Student: The target is a DUF6973 domain-containing protein from Flavobacteriales, with this sequence: MTTIFKAILLLDFKRLTRLLGLLLRHPLFAFLTLIATLRTFKITNKKFPETHHKNGRGNAFRHALWSCLIMMYCCKISSPQKSLKWCKQITDLHEELFVNEEIARAMDLHNNQIGMDLFMTMLEGIHRQFFETLFFTDPLYKKSQEAKLISSIEEIEQGRMVIIEDEN

The starting minibinder is: QKLTPEQKAKRKKKKKKLIEAQIDLVEYQFKSLANGGDDEDEEEELEEKEEAVLQMAFEFEFGEDEEDD

This is the structural model for those sequences.
């Protein structure tokens, strides 16, 4: 018990140190991530006023939008490659640090990737300087309404949002 | 590379303006989140504040887009 508990605490400390290190090494990307997070909460609160903090469609929408907005803001001051590397690093670390249940973490990681993939697809037809937040909201809302309810990680479907609770 | 005193003053002024714009944007977002309102005038002002920060950040970090050179 004590040895396992100490190992868990050490892992959390190591991950927290990695998070702080990322934020300190990339202060502008970190700031833009904060802005994206605040805007994501406002939009998601409006679209899913009572449920987005649970594990349903609002949660899937929020994670994909969050990734889209991080990509949008970072791409306006840096390359898509550097922005995608940052977005994967910060969102993966967030889920590792704050989500303990394995299926919930896998869901969140997957829905984050759905957002990054949408942005990268749209980038093929839209110059990175012209993106606006509203470009993502309707497509992501539609994807959230089509989300697949899963009960195991093996049920995660490529290209489709997933949820573990059948609610908005 | 060593900057002249004039170059250091210009860079410090640019950084101060960037920080002021960042604070203004964050304050606006917290007020907007707390009020729950979201009309087109509010969204337009948010986008203007975002563009100001992004433009200043790009100018301050000038050269990140020139990494390949």
């Amino acid at each position: 018990m004590t040895t396992i508990f100490k190992a868990i605490l050490l892992l959390d400390f190591k991950r927290l140190t990695r998070l702080l290190g990322l934020l300190l090494r990339h202060p502008l990307f970190a700031f833009l991530t904060l802005i994206a997070t605040l805007r994501t909460f406002k939009i998601t609160n409006k679209k899913f006023p009572e449920t987005h903090h649970k594990n349903g469609r609002g949660n899937a929408f929020r994670h994909a939008l969050w990734s889209c907005l991080i990509m949008m803001y970072c791409c306006k001051i840096s390359s898509p490659q550097k922005s995608l590397k940052w977005c994967k690093q910060i969102t993966d670390l967030h889920e590792e640090l704050f989500v303990n249940e394995e299926i919930a973490r896998a869901m969140d990681l997957h829905n984050n990737q759905i957002g990054m993939d949408l942005f990268m697809t749209m980038l093929e037809g839209i110059h990175r300087q012209f993106f606006e937040t509203l470009f993502f909201t309707d497509p992501l809302y539609k994807k959230s309404q089509e989300a697949k309810l899963i009960s195991s990680i093996e049920e995660i479907e490529q290209g489709r949002m997933v949820i573990i609770e059948d609610e908005n | 590379q060593k900057l002249t005193p004039e170059q250091k003053a210009k860079r410090k002024k640019k950084k101060k303006k960037l920080i002021e714009a960042q604070i203004d944007l964050v304050e606006y977002q917290f007020k907007s989140l707390a009020n729950g309102g979201d009309d087109e005038d509010e969204e337009e002002e948010l986008e203007e504040k975002e563009e100001a920060v992004l433009q200043m950040a790009f100018e301050f970090e000038f050269g990140e887009d020139e990494e390949d050179d």

Tutor: All structures and outcomes here are computed, and none of these binders has been made or measured.

Student: What does Gln29Glu/Glu43Asp/Leu46Lys do to the binder?

Tutor: It is predicted to bind far worse, and has no reliable pose. In the starting design, Gln29 in helix 1 hydrogen-bonds to the backbone of target Ile35. In helix 2, Glu43 forms a salt bridge with target Arg39, and Leu46 rests against that arginine. Glutamate lacks glutamine's hydrogen-bond donor, aspartate has less reach, and lysine may repel arginine, so any edit could be responsible.

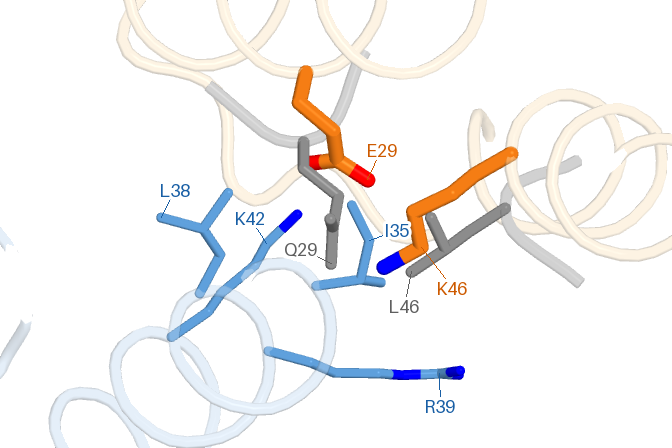
Gln29Glu and Leu46Lys near target Ile35, Leu38, Arg39 and Lys42, with old side chains gray, new ones orange and target residues blue. These views use one predicted model apiece and draw its polar contacts as dashes; the discussion ignores those that don't recur across predictions.

Student: And Leu18Val/Ser32Trp/Glu42Tyr?

Tutor: Predicted affinity is much lower, again without a dependable pose. Binder Leu18 only grazes target Leu28, but Ser32 hydrogen-bonds to target Lys42 and binder Glu42 pairs with its charge. Replacing both with bulky aromatics probably leaves that lysine poorly partnered.

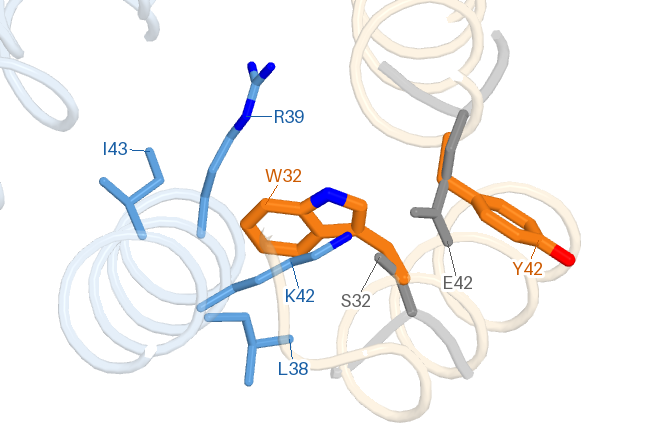
Ser32Trp and Glu42Tyr laid onto the baseline's pose, near target Leu38, Arg39, Lys42 and Ile43.

Student: How does Leu25Ile/Glu47Asp fare?

Tutor: This mutant is predicted to bind worse. Leu25 lies against target Phe31 and Ile35, whereas isoleucine, which branches nearer the backbone, just brushes Phe31. Binder Val26 loses Phe31 too, and the backbone of Gly37 loses its hydrogen bond to target Lys42. Asp47 gains a salt bridge with target Arg39, which apparently does not compensate.

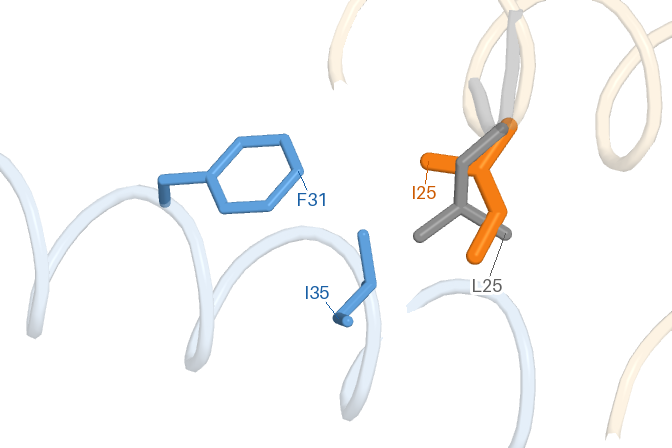
Leu25Ile beside target Phe31 and Ile35.

Student: What about Val26Leu/Phe58Tyr?

Tutor: The pair is predicted to be helpful, and this mutant becomes the baseline. Val26 in helix 1 reaches only target Phe31, while the longer leucine also covers Leu34 and Ile35. In helix 2, Tyr58 sits against target Ile77 as phenylalanine does. Fuller coverage of the hydrophobic patch is the likelier explanation, though the edits are not separated.

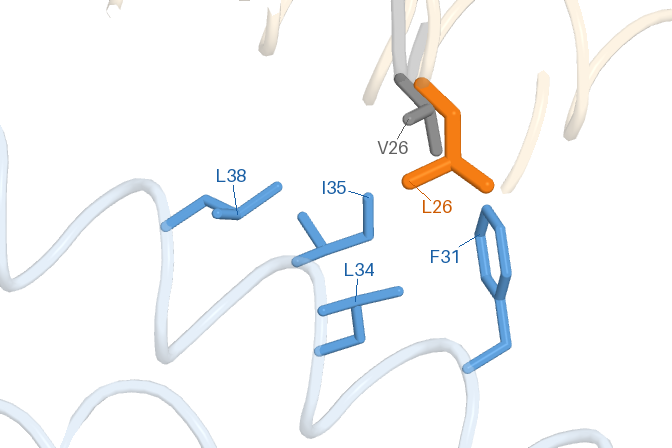
Val26Leu with target Phe31, Leu34, Ile35 and Leu38.

Student: From that baseline, what does Gln29Ile/Leu33Val/Asp38Phe do?

Tutor: It is predicted to be very harmful, and no pose can be trusted. Isoleucine cannot make Gln29's hydrogen bond to target Ile35, and valine has less reach than Leu33, which lies along target Lys42. Phenylalanine also removes the salt bridge from Asp38, in the binder's loop, to target Lys46. Each loss may contribute.

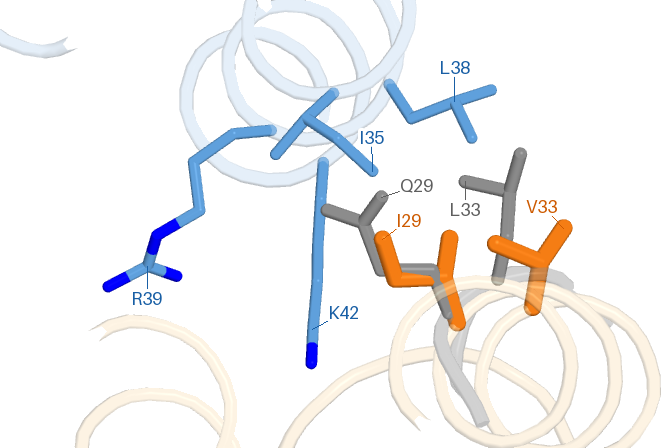
Gln29Ile and Leu33Val laid onto the baseline's pose, near target Ile35, Leu38, Arg39 and Lys42.

Student: And Leu25Ile/Gly37Trp/Glu43Met?

Tutor: Binding is predicted to be far worse, with the binder's placement uncertain. Besides altering Leu25 over target Phe31 and Ile35, this removes Glu43's salt bridge to target Arg39. Gly37 sits in the loop close to target Lys42, and glycine allows backbone turns that tryptophan may not manage.

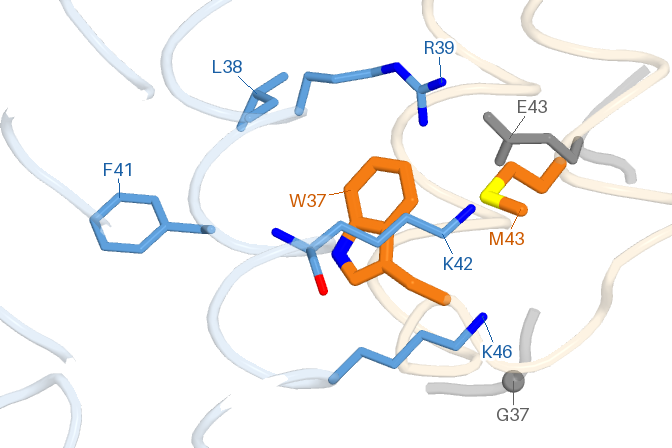
Gly37Trp and Glu43Met laid onto the baseline's pose, near target Leu38, Arg39, Phe41, Lys42 and Lys46.

Student: What happens with Phe30Leu/Leu54Gln?

Tutor: Predicted affinity falls sharply. Leu30 keeps phenylalanine's contact with target Leu38. Leu54, in helix 2, nestles among target Leu32, Tyr73 and Lys76, but glutamine shifts to Lys76 and Ile77. Binder Leu26 also loses target Leu34, and Tyr58 loses Ile77. A polar amide probably suits this largely greasy site poorly.

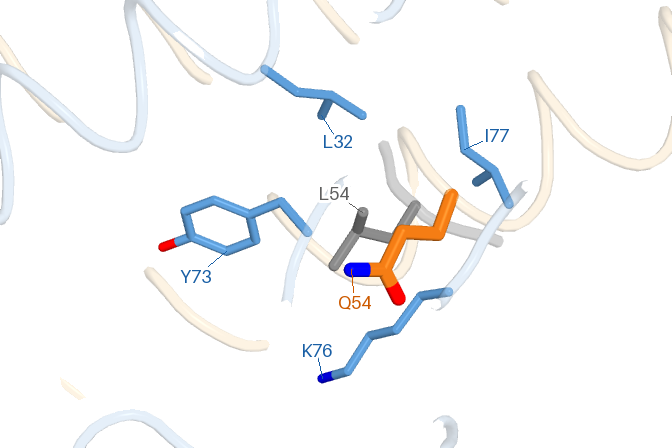
Leu54Gln among target Leu32, Tyr73, Lys76 and Ile77.

Student: How about Glu47Trp/Glu50Lys?

Tutor: This mutant is predicted to bind much worse and finds no convincing pose. In the baseline, both glutamates form salt bridges with target Arg39, and Glu50 also hydrogen-bonds to target Tyr73 and rests against it. The edits remove both acids and put a positive charge beside the arginine, plausibly turning attraction into repulsion.

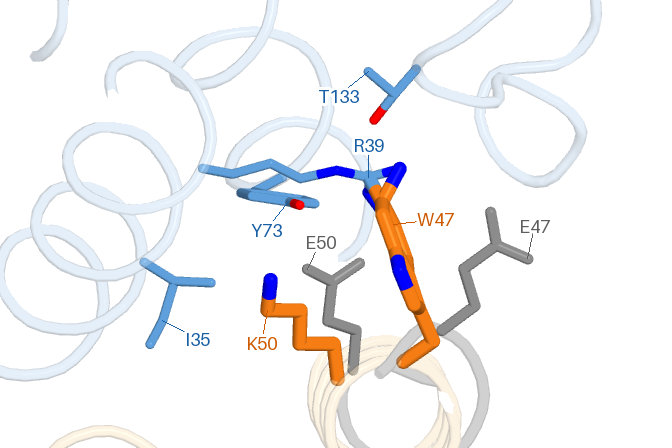
Glu50Lys and Glu47Trp near target Ile35, Arg39, Tyr73 and Thr133.

Student: And Leu26Ile/Glu61Asp?

Tutor: These edits are predicted to be harmless, with no clear gain, so the baseline stays. Ile26 keeps target Leu34 and trades Phe31 and Ile35 for Leu38. Asp61 only skims target Leu28, which the longer glutamate lies against. The hydrophobic patch seems to accept either isomer at binder position 26.

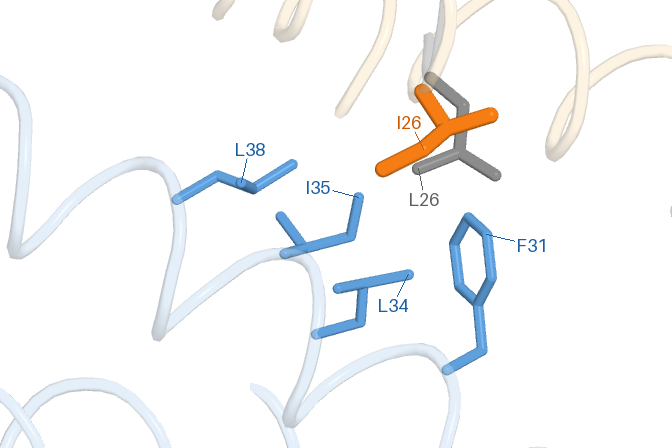
Leu26Ile with target Phe31, Leu34, Ile35 and Leu38.

Student: What does Asp38Glu/Ala57Phe do?

Tutor: Predicted affinity is far lower, and the pose is unreliable. Glutamate keeps the charge with which binder Asp38 engages target Lys46, though it adds length. Ala57 in helix 2 is tucked against target Leu28 and Ile77, where a rigid ring may not fit. That is the more drastic change, but it is not isolated.

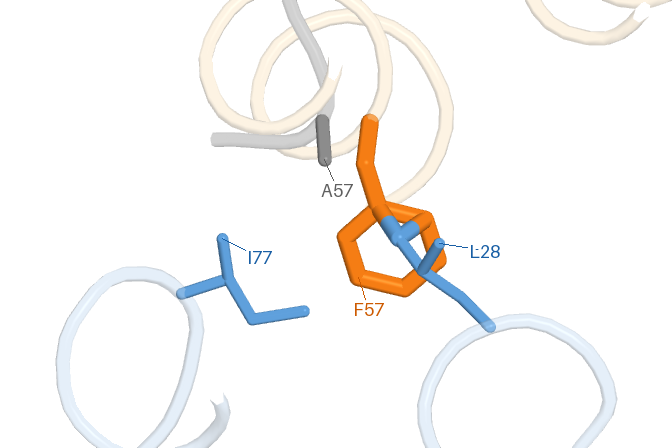
Ala57Phe beside target Leu28 and Ile77.

Student: And Ser32Pro/Glu67Gly?

Tutor: The combination is predicted to be strongly harmful. Binder position 67 makes no lasting contact before or after. Pro32, however, loses serine's hydrogen bond to target Lys42 and scarcely meets it. Proline also lacks the backbone donor a helix needs, so it may distort helix 1 as well.

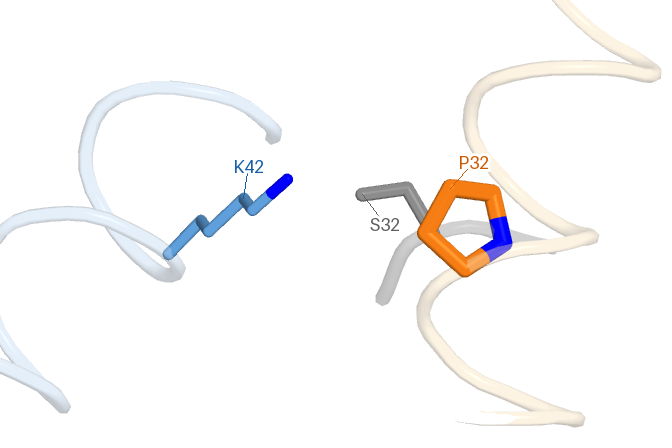
Ser32Pro beside target Lys42.

Student: How does Tyr28Ala/Leu46Ile/Glu47His fare?

Tutor: It is predicted to bind better and is carried forward as the baseline. Binder position 28 has no stable contact either way, Ile46 has only slight contact with target Arg39 and Lys42, and His47 gives up the salt bridge to Arg39. Meanwhile, binder Gln29 leaves target Ile35 to hydrogen-bond with Lys42, and Glu43 gains a salt bridge to that lysine. This rearrangement may help, but the contacts do not clearly explain the gain.

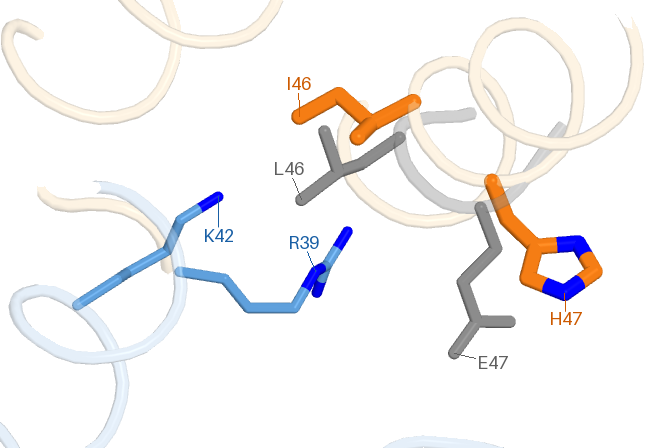
Leu46Ile and Glu47His near target Arg39 and Lys42.

Student: What about Leu33Ala/Leu54Phe?

Tutor: Here predicted affinity drops a long way. Leu33 covers target Leu38 and Lys42, while alanine keeps no steady hold on either. Phe54 retains target Tyr73 and Lys76 but exchanges Leu32 for Ile77, and binder Gln29 loses its bond to Lys42. Poorer packing on both helices may add up.

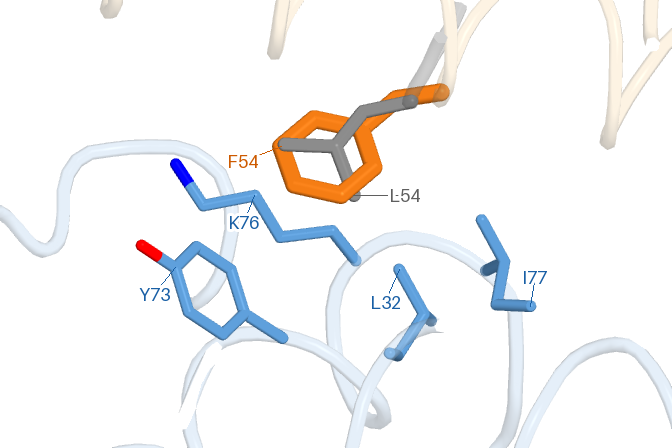
Leu54Phe among target Leu32, Tyr73, Lys76 and Ile77.

Student: And Ala57Met/Tyr58Val?

Tutor: Predicted affinity is higher, making this the new baseline. Met57 keeps alanine's contacts with target Leu28 and Ile77 and extends to Phe31 and Leu32. Val58 still meets Ile77. Elsewhere, binder Leu33 trades target Leu38 for Phe41, Leu54 loses Tyr73, and Gln29 lets go of Lys42. Flexible methionine probably fills this hollow in a way a stiff ring cannot, though the smaller neighbor may help too.

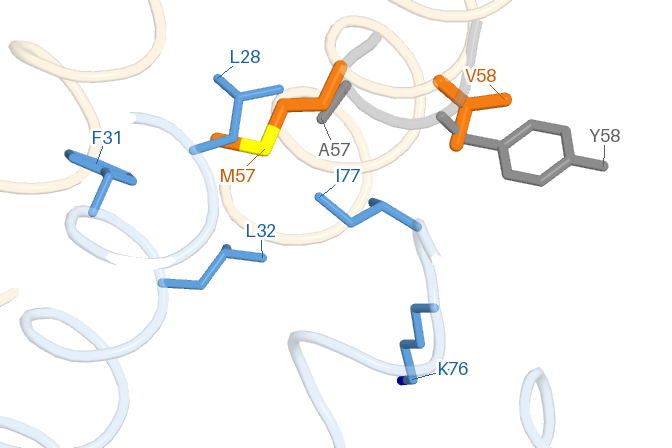
Ala57Met and Tyr58Val with target Leu28, Phe31, Leu32, Lys76 and Ile77.

Student: What does Gln29Ala/Leu33Ala/Leu54Phe do?

Tutor: Predicted affinity is about the same, and the baseline is kept. Gln29 is only loosely engaged by now, and alanine settles against target Leu38. Ala33 gives up leucine's packing on target Phe41 and Lys42, while Phe54 keeps Leu32 and Lys76 and adds Tyr73 and Ile77. Binder Glu43 loses its bridge to Lys42 and Glu50 its bridge to Arg39, but Ser32 and Gly37 make new hydrogen bonds in that region. Gains and losses may cancel. Leu33Ala/Leu54Phe fares badly on the previous baseline, so its surroundings seem to matter.

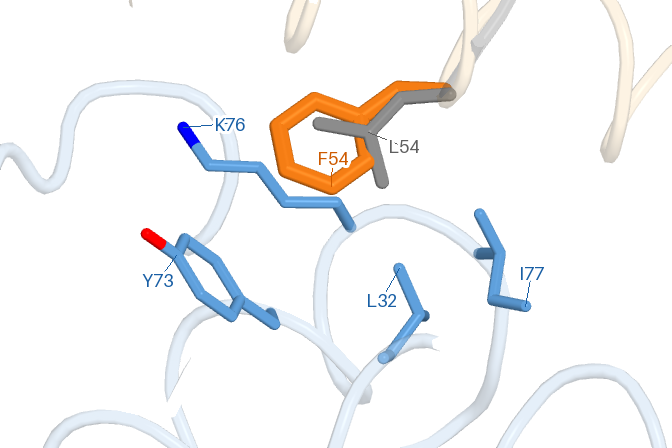
Leu54Phe with target Leu32, Tyr73, Lys76 and Ile77.

Student: And Leu54Phe/Met57Gly?

Tutor: That mutant is predicted to bind worse. Glycine abandons methionine's packing and is left with faint contact with target Leu28 and Ile77. Phe54 gains target Tyr73 and Ile77 but loses Leu32, and binder Glu51 loses a salt bridge to target Lys76. Emptying the hollow probably costs something, and glycine also tends to weaken helices.

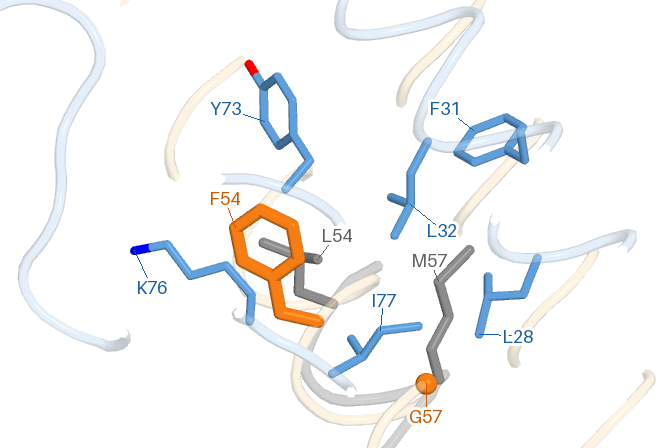
Leu54Phe and Met57Gly with target Leu28, Phe31, Leu32, Tyr73, Lys76 and Ile77.

Student: How about Lys15Leu/Leu54Phe/Val58Tyr?

Tutor: These are predicted to be harmful together. Binder position 15 has no consistent contact in either form. Phe54 keeps target Leu32 and Lys76 and adds Tyr73, but Tyr58 only grazes Lys76 and Ile77, losing valine's packing on the latter. Glu51's bridge to Lys76 disappears again. Rings on neighboring helical turns may crowd each other.

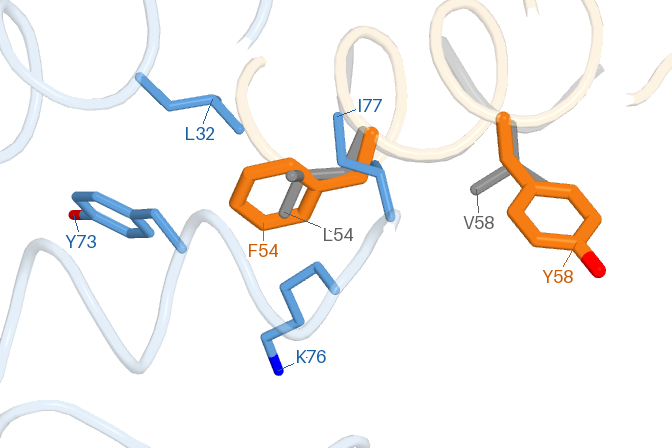
Leu54Phe and Val58Tyr near target Leu32, Tyr73, Lys76 and Ile77.

Student: What happens with Leu54Tyr/Met57Asn/Glu61Tyr?

Tutor: It is predicted to bind far worse, with no credible pose. In the baseline, these binder residues together cover target Leu28, Phe31, Leu32, Lys76 and Ile77. Short, polar asparagine is a poor substitute for methionine against such a surface, and the flanking tyrosines may be too bulky.

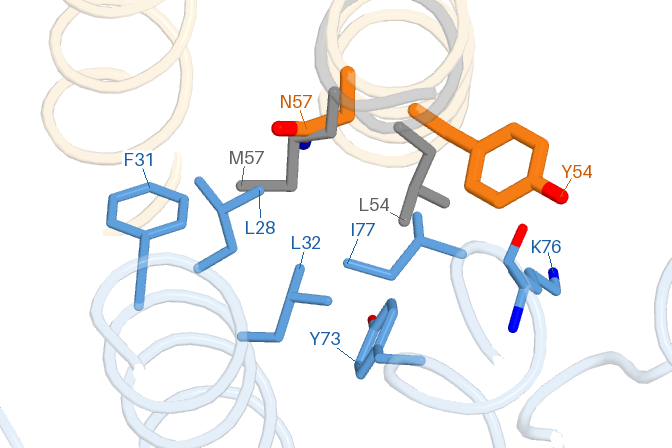
Met57Asn and Leu54Tyr laid onto the baseline's pose, near target Leu28, Phe31, Leu32, Tyr73, Lys76 and Ile77.

Student: And Gln29Tyr/Glu43Tyr?

Tutor: Predicted affinity is lower. Tyr29 makes firmer contact than glutamine, lying against target Ile35, Leu38 and Arg39 and hydrogen-bonding to the arginine. Tyr43, though, hardly reaches Arg39 and forfeits glutamate's salt bridges to it and to Lys42. The lost charge pairing probably outweighs the added packing.

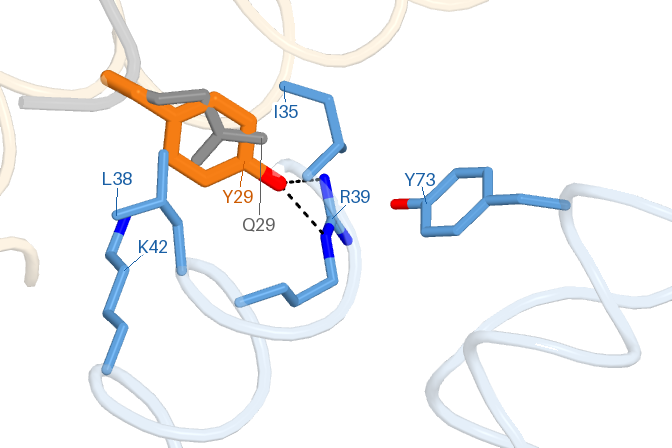
Gln29Tyr near target Ile35, Leu38, Arg39, Lys42 and Tyr73.

Student: Which design comes out best overall?

Tutor: The baseline reached with Ala57Met/Tyr58Val, which is predicted to bind far better than the start and has a confidently modelled interface. Relative to the start, it carries Val26Leu/Tyr28Ala/Leu46Ile/Glu47His/Ala57Met/Phe58Val.

Its sequence is: QKLTPEQKAKRKKKKKKLIEAQIDLLEAQFKSLANGGDDEDEEEEIHEKEEAVLQMMVEFEFGEDEEDD

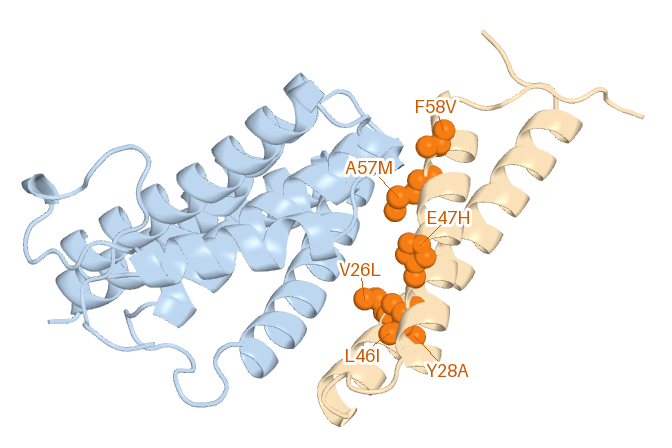
The whole final complex, with the target pale blue, the binder pale orange and side chains that differ from the start as orange spheres.

Student: So what does this target want from a binder?

Tutor: The predictions favor fitted hydrophobic side chains next to a set of polar partners, although edits always come in groups, so individual preferences are inferences. On binder helix 1, Leu25, leucine or isoleucine at 26, and Phe30 cover the target's Phe31, Leu34, Ile35 and Leu38. On helix 2, Leu54, a flexible Met57 and a compact Val58 cover the target's Leu28, Phe31, Leu32 and Ile77.

The target's basic residues appear to want acids and hydrogen-bond acceptors. Binder Glu43 and Glu50 pair with Arg39, Ser32 and Glu43 with Lys42, Asp38 with Lys46, and Glu51 with Lys76. Glu50 also engages target Tyr73. Not every polar contact is needed, since the best design does without Glu47's bridge and Gln29's hydrogen bond.

The predictions disfavor positive charge near target Arg39, loss of the acid at binder position 43, and proline or tryptophan at 32. They also argue against glutamine or tyrosine at 54, and glycine, asparagine or phenylalanine at 57. Phenylalanine at 54 often adds contacts, yet no mutant carrying it is predicted to bind better than its baseline.